# Substitutions in a minibinder against the penicillinase repressor

Our target is the penicillinase repressor from Oscillospiraceae.

Here is the target's sequence: MNTEHPRYFRLTKSENEIMELMWKEGHPLSRSEIIELTPERTWKPSSIHILLNSMLEKNAIEVAGFVQSTKNYARTFVPCVSSDAYAIMQIKSSPTFSQKSVPSLLTALVEEVTELDILGQLEDIIKTRKKEL

And here is the minibinder we start from: SAGLSEAEEEEAEAAAREERRELNEFLRYMQRLVRHSGDRRMARLAREFKQLMKQKRFSKATRKRLRELMGQAMQRLPELIASGKLSNNVHLSQ

In silico complex, binder last:
């Protein structure tokens, strides 16, 4: 079971562009697919190996498998965390974050919700958590 | 054979390190496939691959054999999916 909290990391601008692509596509991507699917990229394609190796080292991504390329096999990559998990990671790493931050953060998010069944799900989450205490 | 400049030697060593890194990633991938499928053929391929990876420097023959094993493993993969030993959701975490 994969229940461990990921180690903290922060993505550079270029790394974030790659992660956003991976979260959007929802399936493993090879180096060539990452380049192909980011025509508006702000980074040089020649930097892709450096970017991917950095993201591997910080545990932002992992190798998911291999696909056939011209004469060889190329790695495919997936994010180690969801977009939501990464956003929470950044919030919780702030030195000013505490339990006292949670009501205001939740208020801001709840104001974006327009579907009543989602509000009901949030109620259930809170009820369940109170029982666990 | 001709000697290499200092810059060419550093470039060759960097390429060799990247090659070994990628081959180790492939070995770990094979081992994950074995864990999830129990496939004996894949286990045999992974064992031979691992033994070849023990060499500090790869001969031409070793590189050729490693490529052959990679091809056989990748050919086996769709068979494992079709037989139900692996799911189509194939990104496997550590």
């Amino acid at each position: 079971m994969n229940t461990e909290h990921p180690r903290y990391f922060r993505l550079t601008k270029s790394e974030n562009e790659i992660m956003e692509l991976m979260w959007k596509e929802g399936h493993p991507l090879s180096r060539s697919e990452i380049i192909e699917l980011t025509p508006e990229r702000t980074w040089k394609p020649s930097s892709i190996h450096i970017l991917l190796n950095s993201m591997l080292e910080k545990n932002a991504i992992e190798v998911a498998g291999f696909v056939q390329s011209t004469k060889n096999y190329a790695r495919t990559f997936v994010p180690c965390v969801s977009s939501d998990a990464y956003a929470i990671m950044q919030i919780k790493s702030s030195p000013t974050f505490s339990q006292k931050s949670v009501p205001s953060l939740l208020t801001a998010l709840v104001e974006e919700v327009t579907e009543l069944d989602i509000l009901g799900q949030l109620e259930d989450i809170i009820k369940t958590r109170k029982k666990e205490l | 054979s001709a000697g290499l400049s200092e810059a060419e030697e550093e470039e060759a060593e960097a390429a060799a390190r990247e090659e070994r890194r990628e081959l180790n990633e492939f070995l770990r991938y094979m081992q994950r496939l074995v864990r999830h499928s129990g496939d004996r053929r894949m286990a045999r391929l992974a064992r031979e691959f691992k033994q070849l990876m023990k060499q500090k420097r790869f001969s031409k023959a070793t590189r050729k054999r490693l490529r052959e094993l990679m091809g056989q493993a990748m050919q086996r993969l769709p068979e494992l999916i079709a037989s139900g030993k692996l799911s189509n959701n194939v990104h496997l975490s550590q």

The structures and outcomes I describe are predictions from a structural model, plausible but never measured.

## R32L/R67Y

We first evaluate R32L/R67Y, which is predicted to hurt binding relative to the template. By template I mean the best design so far, which remains the starting one.

Binder R32, on helix 1, hydrogen bonds to the backbone of target V63, while binder R67, on helix 3, just grazes target N72. The mutant cannot be placed reliably on the target, so we have no new contacts to read. A leucine side chain cannot make that hydrogen bond, but either substitution could be responsible.

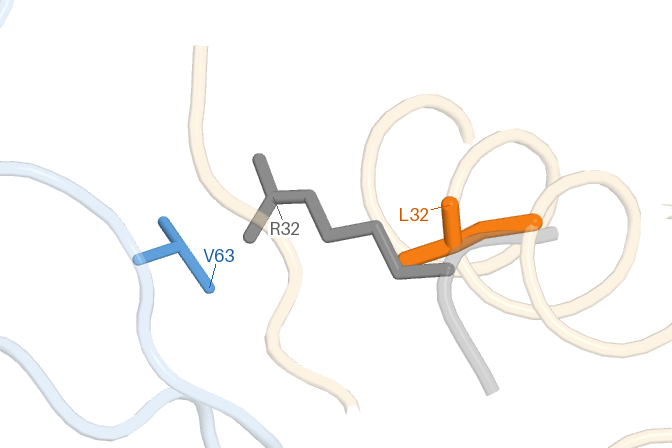
Here is R32L beside target V63, with the old side chain in gray, the new one in orange and the target in blue. The close-ups each come from a single predicted structure, whose polar contacts are dashed; some don't hold up in repeat predictions, and the text doesn't count them.

## E25Y/H91W

The computed outcome of E25Y/H91W is a more stable complex with the target. This mutant becomes the template.

On helix 1, binder E25 lies against target V63 and forms a salt bridge with target R75. Tyrosine gives up the charge pair and rests against target L56, V63 and R75. In a binder loop, tryptophan at 91 meets the same target residues as the histidine: P28, A64 and V78. A larger ring may suit that nonpolar patch, though we cannot divide the credit between the two substitutions.

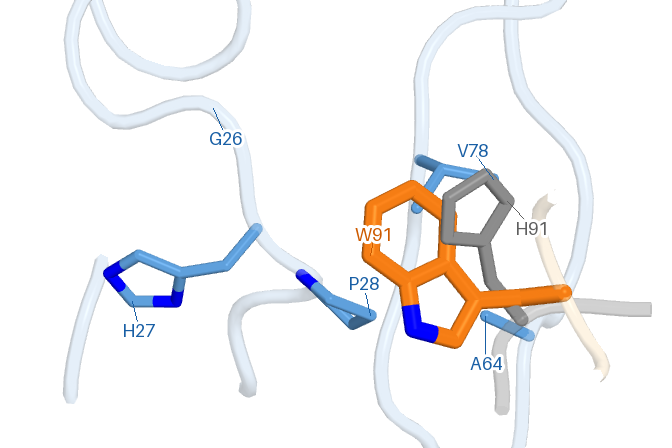
We see H91W among target G26, H27, P28, A64 and V78.

## Y29F

Taken on its own, Y29F appears in the model to disfavor binding, so we keep the tyrosine.

At this helix 1 position, either ring lies against target G65 and F66, and the contacts do not explain the loss. The only chemical difference is the hydroxyl, so I infer that it contributes something, perhaps by suiting a partly exposed ring edge.

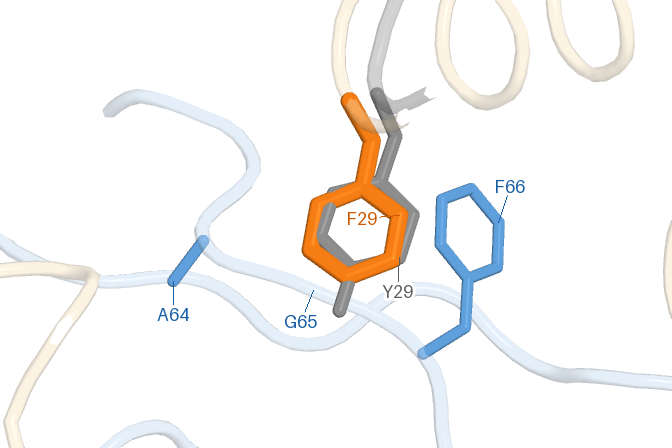
This view shows Y29F with target A64, G65 and F66.

## E18H

The binder with E18H is predicted to underperform the template, and we set it aside.

Binder E18, on helix 1, hydrogen bonds to target N53 and forms a salt bridge with target R75. Histidine does neither and only brushes target H49. Nearby, binder R21 also loses its contact with target N53. The likely cost is the loss of this small polar network.

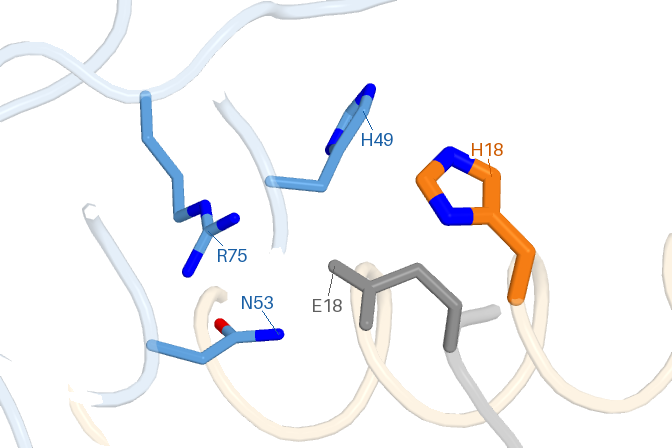
E18H appears alongside target H49, N53 and R75.

## Y25L/G71D

Y25L/G71D is computed to be strongly unfavorable for binding, and the template stands.

In the template, binder Y25 touches target L56, V63 and R75, and binder G71, on helix 3, is just within reach of target Y73. The mutant has no dependable bound structure. Leucine may fit less well than the ring, or aspartate may put bulk and charge where there is little room. This pair cannot tell us which.

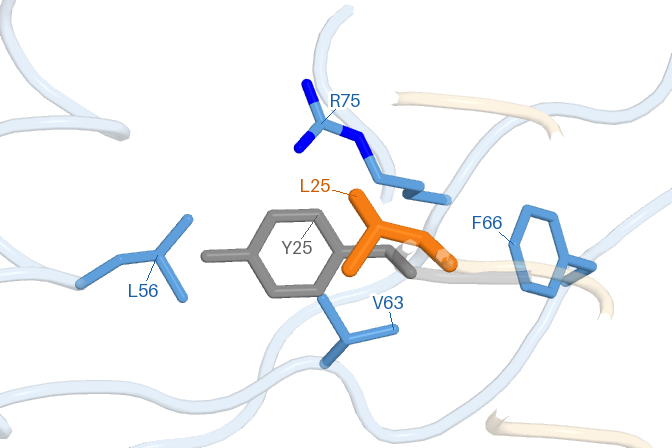
Here Y25L is drawn with target L56, V63, F66 and R75.

## F26I/R32F

With F26I/R32F introduced, the binder's predicted affinity for the target falls sharply. We carry neither substitution forward.

Both positions are on helix 1. Binder F26 rests against target F66, while binder R32 hydrogen bonds to the backbone of target V63 and A64 and also leans on the latter. The mutant's placement is too uncertain to interpret. Still, isoleucine has no aromatic ring and phenylalanine has no side-chain donor, so two different holds on the target's strand may go at once.

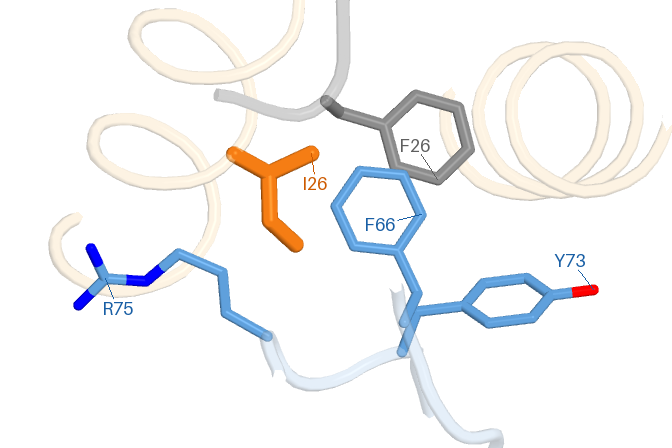
The close-up shows F26I near target F66, Y73 and R75.

## Y25A

Next we evaluate Y25A, which in the prediction neither helps nor hurts binding appreciably. The template keeps its tyrosine.

Alanine loses the contacts with target L56 and V63 but still touches target R75, and binder E18 gains a hydrogen bond to target H49. Either the ring contributes little overall, or the new bond compensates for it. Since the ring is dispensable here, G71D becomes more suspect in Y25L/G71D, although leucine could bring problems of its own.

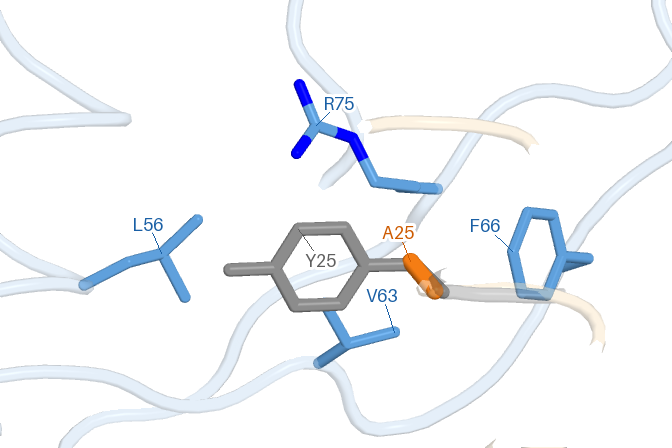
We see Y25A with target L56, V63, F66 and R75.

## E22R/G71M

The modelled outcome of E22R/G71M is a far less stable complex, so the template stays as it is.

Binder E22, on helix 1, forms salt bridges with target R31 and R75 and lies against the latter. No trustworthy arrangement emerges for the mutant, but an arginine facing two arginines would probably be repelled. Methionine also adds bulk where binder G71 skims target Y73. Both mutants that replace this glycine fare badly, yet each carries a second substitution, so its role remains unresolved.

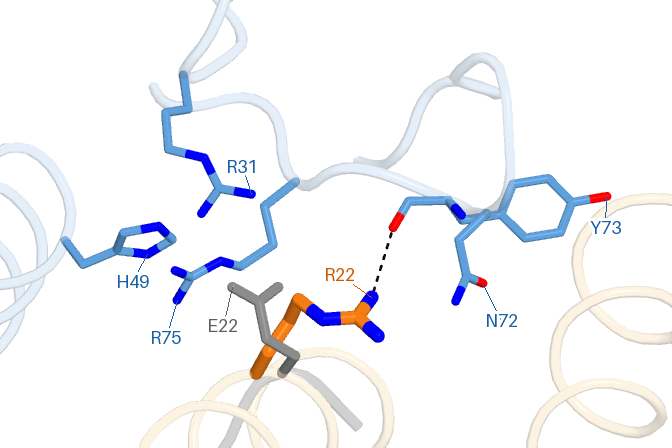
E22R is shown among target R31, H49, N72, Y73 and R75.

## Y29M

By itself, Y29M appears to disfavor binding heavily in the model, and we discard it.

Binder Y29 covers target G65 and F66, whereas with methionine the binder finds no convincing placement. Glycine has no side chain, so it leaves a flat stretch of backbone on which a ring can lie, and a flexible chain is probably a poor substitute. That would fit the smaller penalty for phenylalanine, which keeps the ring.

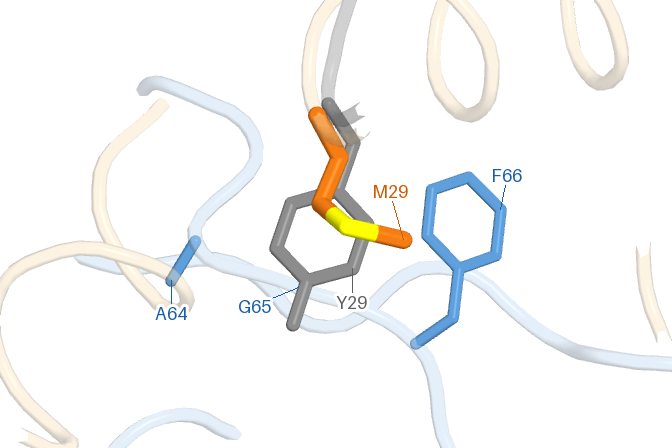
The Y29M mutant is laid onto the template's pose, beside target A64, G65 and F66.

## E18M/R32V

The binder with E18M/R32V is expected to fall far short of the template, so both substitutions are dropped.

Here two charged side chains on helix 1 become nonpolar. Methionine cannot reproduce the bonds from binder E18 to target N53 and R75, and valine cannot reproduce those from binder R32 to the backbone of target V63 and A64. Losing polar anchors at both ends of this stretch is a plausible cause, though we have no reliable mutant complex to check.

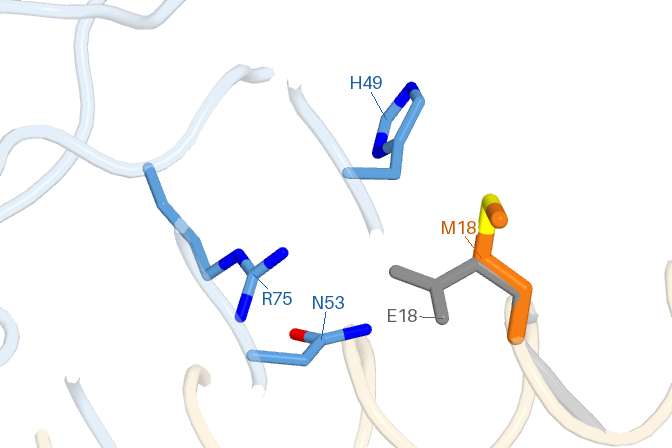
E18M is shown with target H49, N53 and R75, with the mutant superimposed on the template's pose.

## F26Q

F26Q is predicted to be unfavorable for binding, and phenylalanine stays.

Glutamine still touches target F66, and binder M70 now reaches that ring too. Farther along helix 1, however, binder E18 loses its hydrogen bond to target N53 and its salt bridge with target R75, and binder R21 comes away from target N53. I infer that the phenylalanine helps seat the whole helix, so its influence extends beyond its own contact.

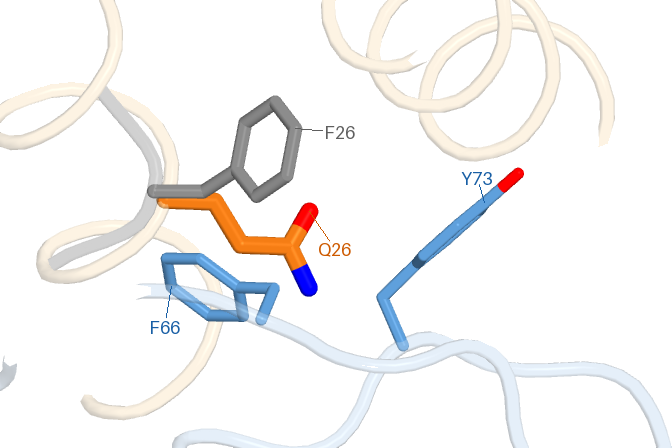
This view shows F26Q next to target F66 and Y73.

## Y25D

With Y25D introduced, the computed affinity rises, and this mutant is our new template.

Aspartate gives up the contact with target L56, stays against target V63 and R75, and adds a salt bridge to that arginine. Recall that alanine roughly matches tyrosine. Together, these results suggest that charge is worth more than bulk at binder position 25. The starting glutamate makes this salt bridge too, but we have no direct comparison between the two acids.

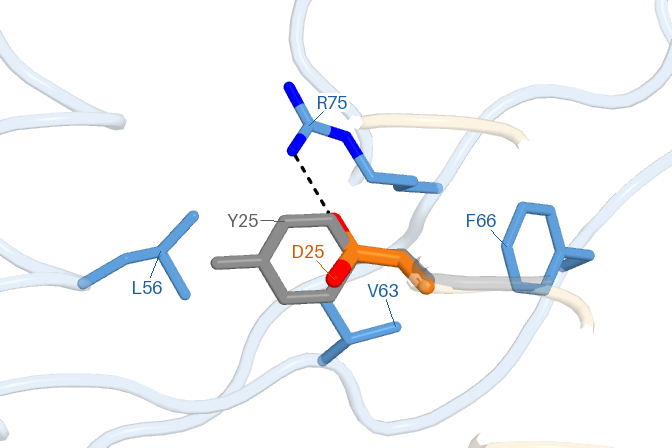
Here is Y25D with target L56, V63, F66 and R75.

## F26L

We now evaluate F26L, which is predicted to hurt binding severely. The template is unchanged.

The template pairs binder F26 with target F66, and with leucine the model cannot settle on a bound arrangement. Leucine is hydrophobic, so that property alone seems insufficient, and the ring's shape probably matters. The contacts do not explain why leucine costs more than glutamine, though the two are tested on different templates.

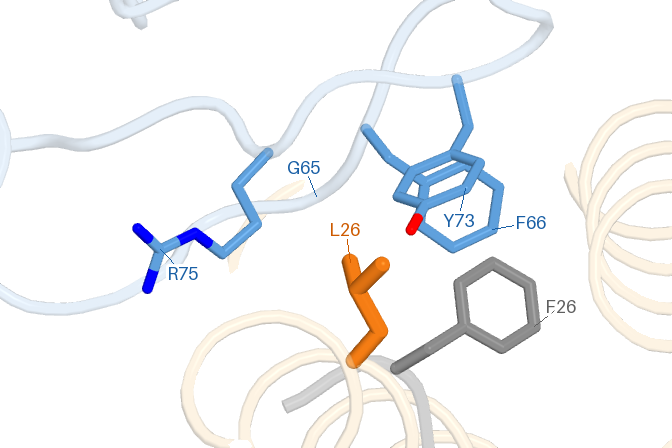
F26L appears with target G65, F66, Y73 and R75.

## F26W/Y29E

For F26W/Y29E, the predicted outcome is a greatly destabilized complex, and we keep neither substitution.

Binder F26 and Y29 both touch target F66, with the tyrosine also covering target G65. The mutant's position is too uncertain to give us contacts. Glutamate replaces a flat ring with a charge, and tryptophan may be too large for its site. Given the other losses at binder position 29, Y29E could account for this, so tryptophan at 26 cannot be judged separately.

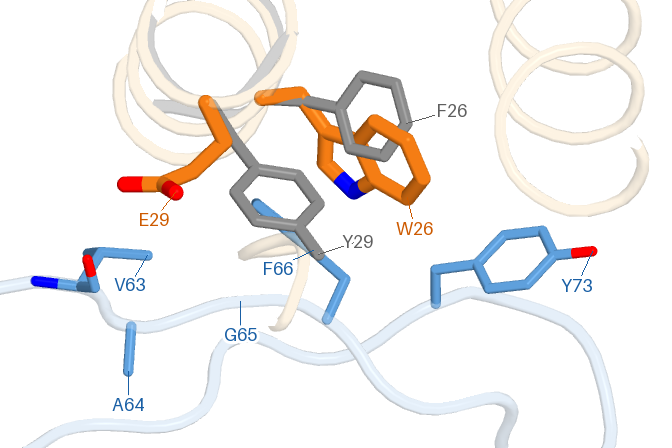
F26W/Y29E is overlaid on the template's pose, with target V63, A64, G65, F66 and Y73.

## E18Q

Taken alone, E18Q appears to favor binding in the model. It joins E25D and H91W in the new template.

In the outgoing template, binder E18 hydrogen bonds to target N53 but no longer has a salt bridge with target R75. Glutamine keeps that hydrogen bond, adds one to target H49 and rests against the histidine. An amide can both donate and accept hydrogen bonds, and its reach may suit this spot better than the ring in E18H. With binder D25 now pairing with target R75, a charge at 18 may be dispensable.

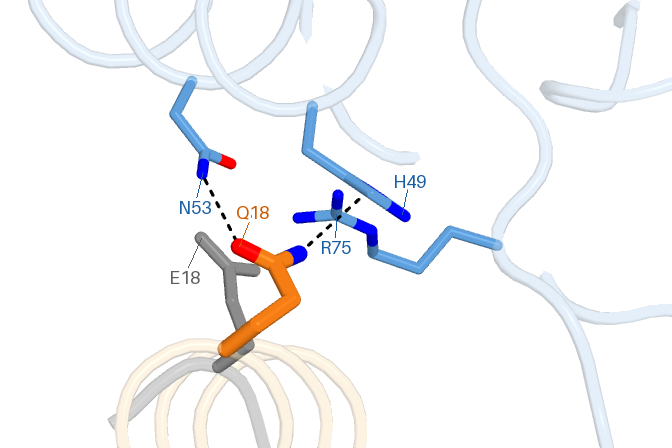
We see E18Q beside target H49, N53 and R75.

## R67H/W91I

The binder with R67H/W91I roughly matches the template in predicted binding, so we do not adopt it.

Histidine at binder position 67 preserves the arginine's hydrogen bond to target N72. Isoleucine at 91 makes only glancing contact with target A64, where tryptophan covers target P28, A64 and V78. The contacts do not explain why that loss is tolerated. The loop's packing may matter little, or the histidine may offset it.

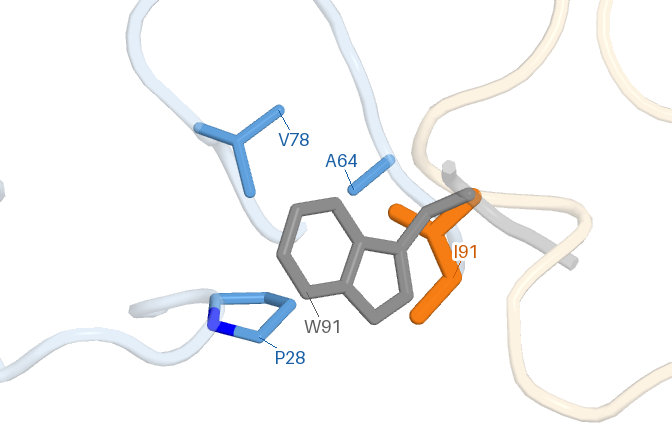
The close-up shows W91I with target P28, A64 and V78.

## M70L

M70L is modelled as unfavorable for binding, so we retain methionine.

At this helix 3 position, both side chains lie against target Y73, and the contacts alone offer no explanation. Methionine is unbranched and flexible, with a polarizable sulfur, so it may fit an aromatic ring better than leucine does.

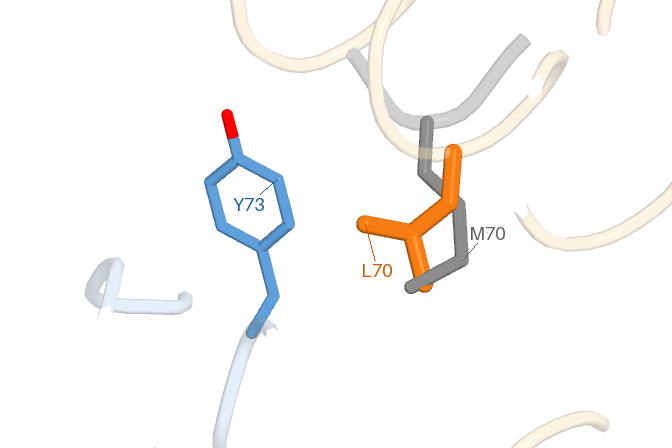
M70L is drawn next to target Y73.

## E18Q/E25D/H91W

The best design of the series carries E18Q/E25D/H91W relative to the start. It is predicted to bind far better than the starting design, and its interface is modelled with confidence.

Here is its sequence: SAGLSEAEEEEAEAAARQERRELNDFLRYMQRLVRHSGDRRMARLAREFKQLMKQKRFSKATRKRLRELMGQAMQRLPELIASGKLSNNVWLSQ

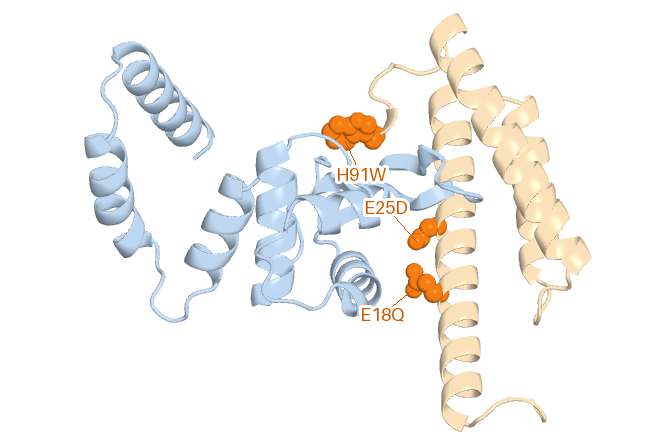
The whole final complex shows the target in pale blue and the binder in pale orange, with the side chains of E18Q/E25D/H91W as orange spheres.

So what does this target want from a binder? The predictions favor an aromatic center on helix 1, with binder F26 and Y29 against target F66 and the tyrosine also over target G65. Helix 3 supports it, with binder M70 on target Y73 and binder M74 on target F66 and Y73, although position 74 is never varied.

Around that center, they favor matched polar groups. Binder E22 and D25 offer acids to target R75, binder Q18 offers an amide to target H49 and N53, and binder R32 donates hydrogen bonds to the backbone of target V63 and A64. Single substitutions support the choices at 18 and 25, while the evidence at 22 and 32 comes only from pairs. Binder R21, also never varied, forms a salt bridge with target E57. Binder positions 67 and 91 look more forgiving, though the best design has a hydrogen-bonding side chain for target N72 and a large ring for target P28, A64 and V78.

Finally, the predictions argue against replacing binder F26, Y29 or M70, even with similar side chains, and against histidine at 18. More tentatively, they argue against a positive charge at 22, a nonpolar side chain at 32 and added bulk at 71.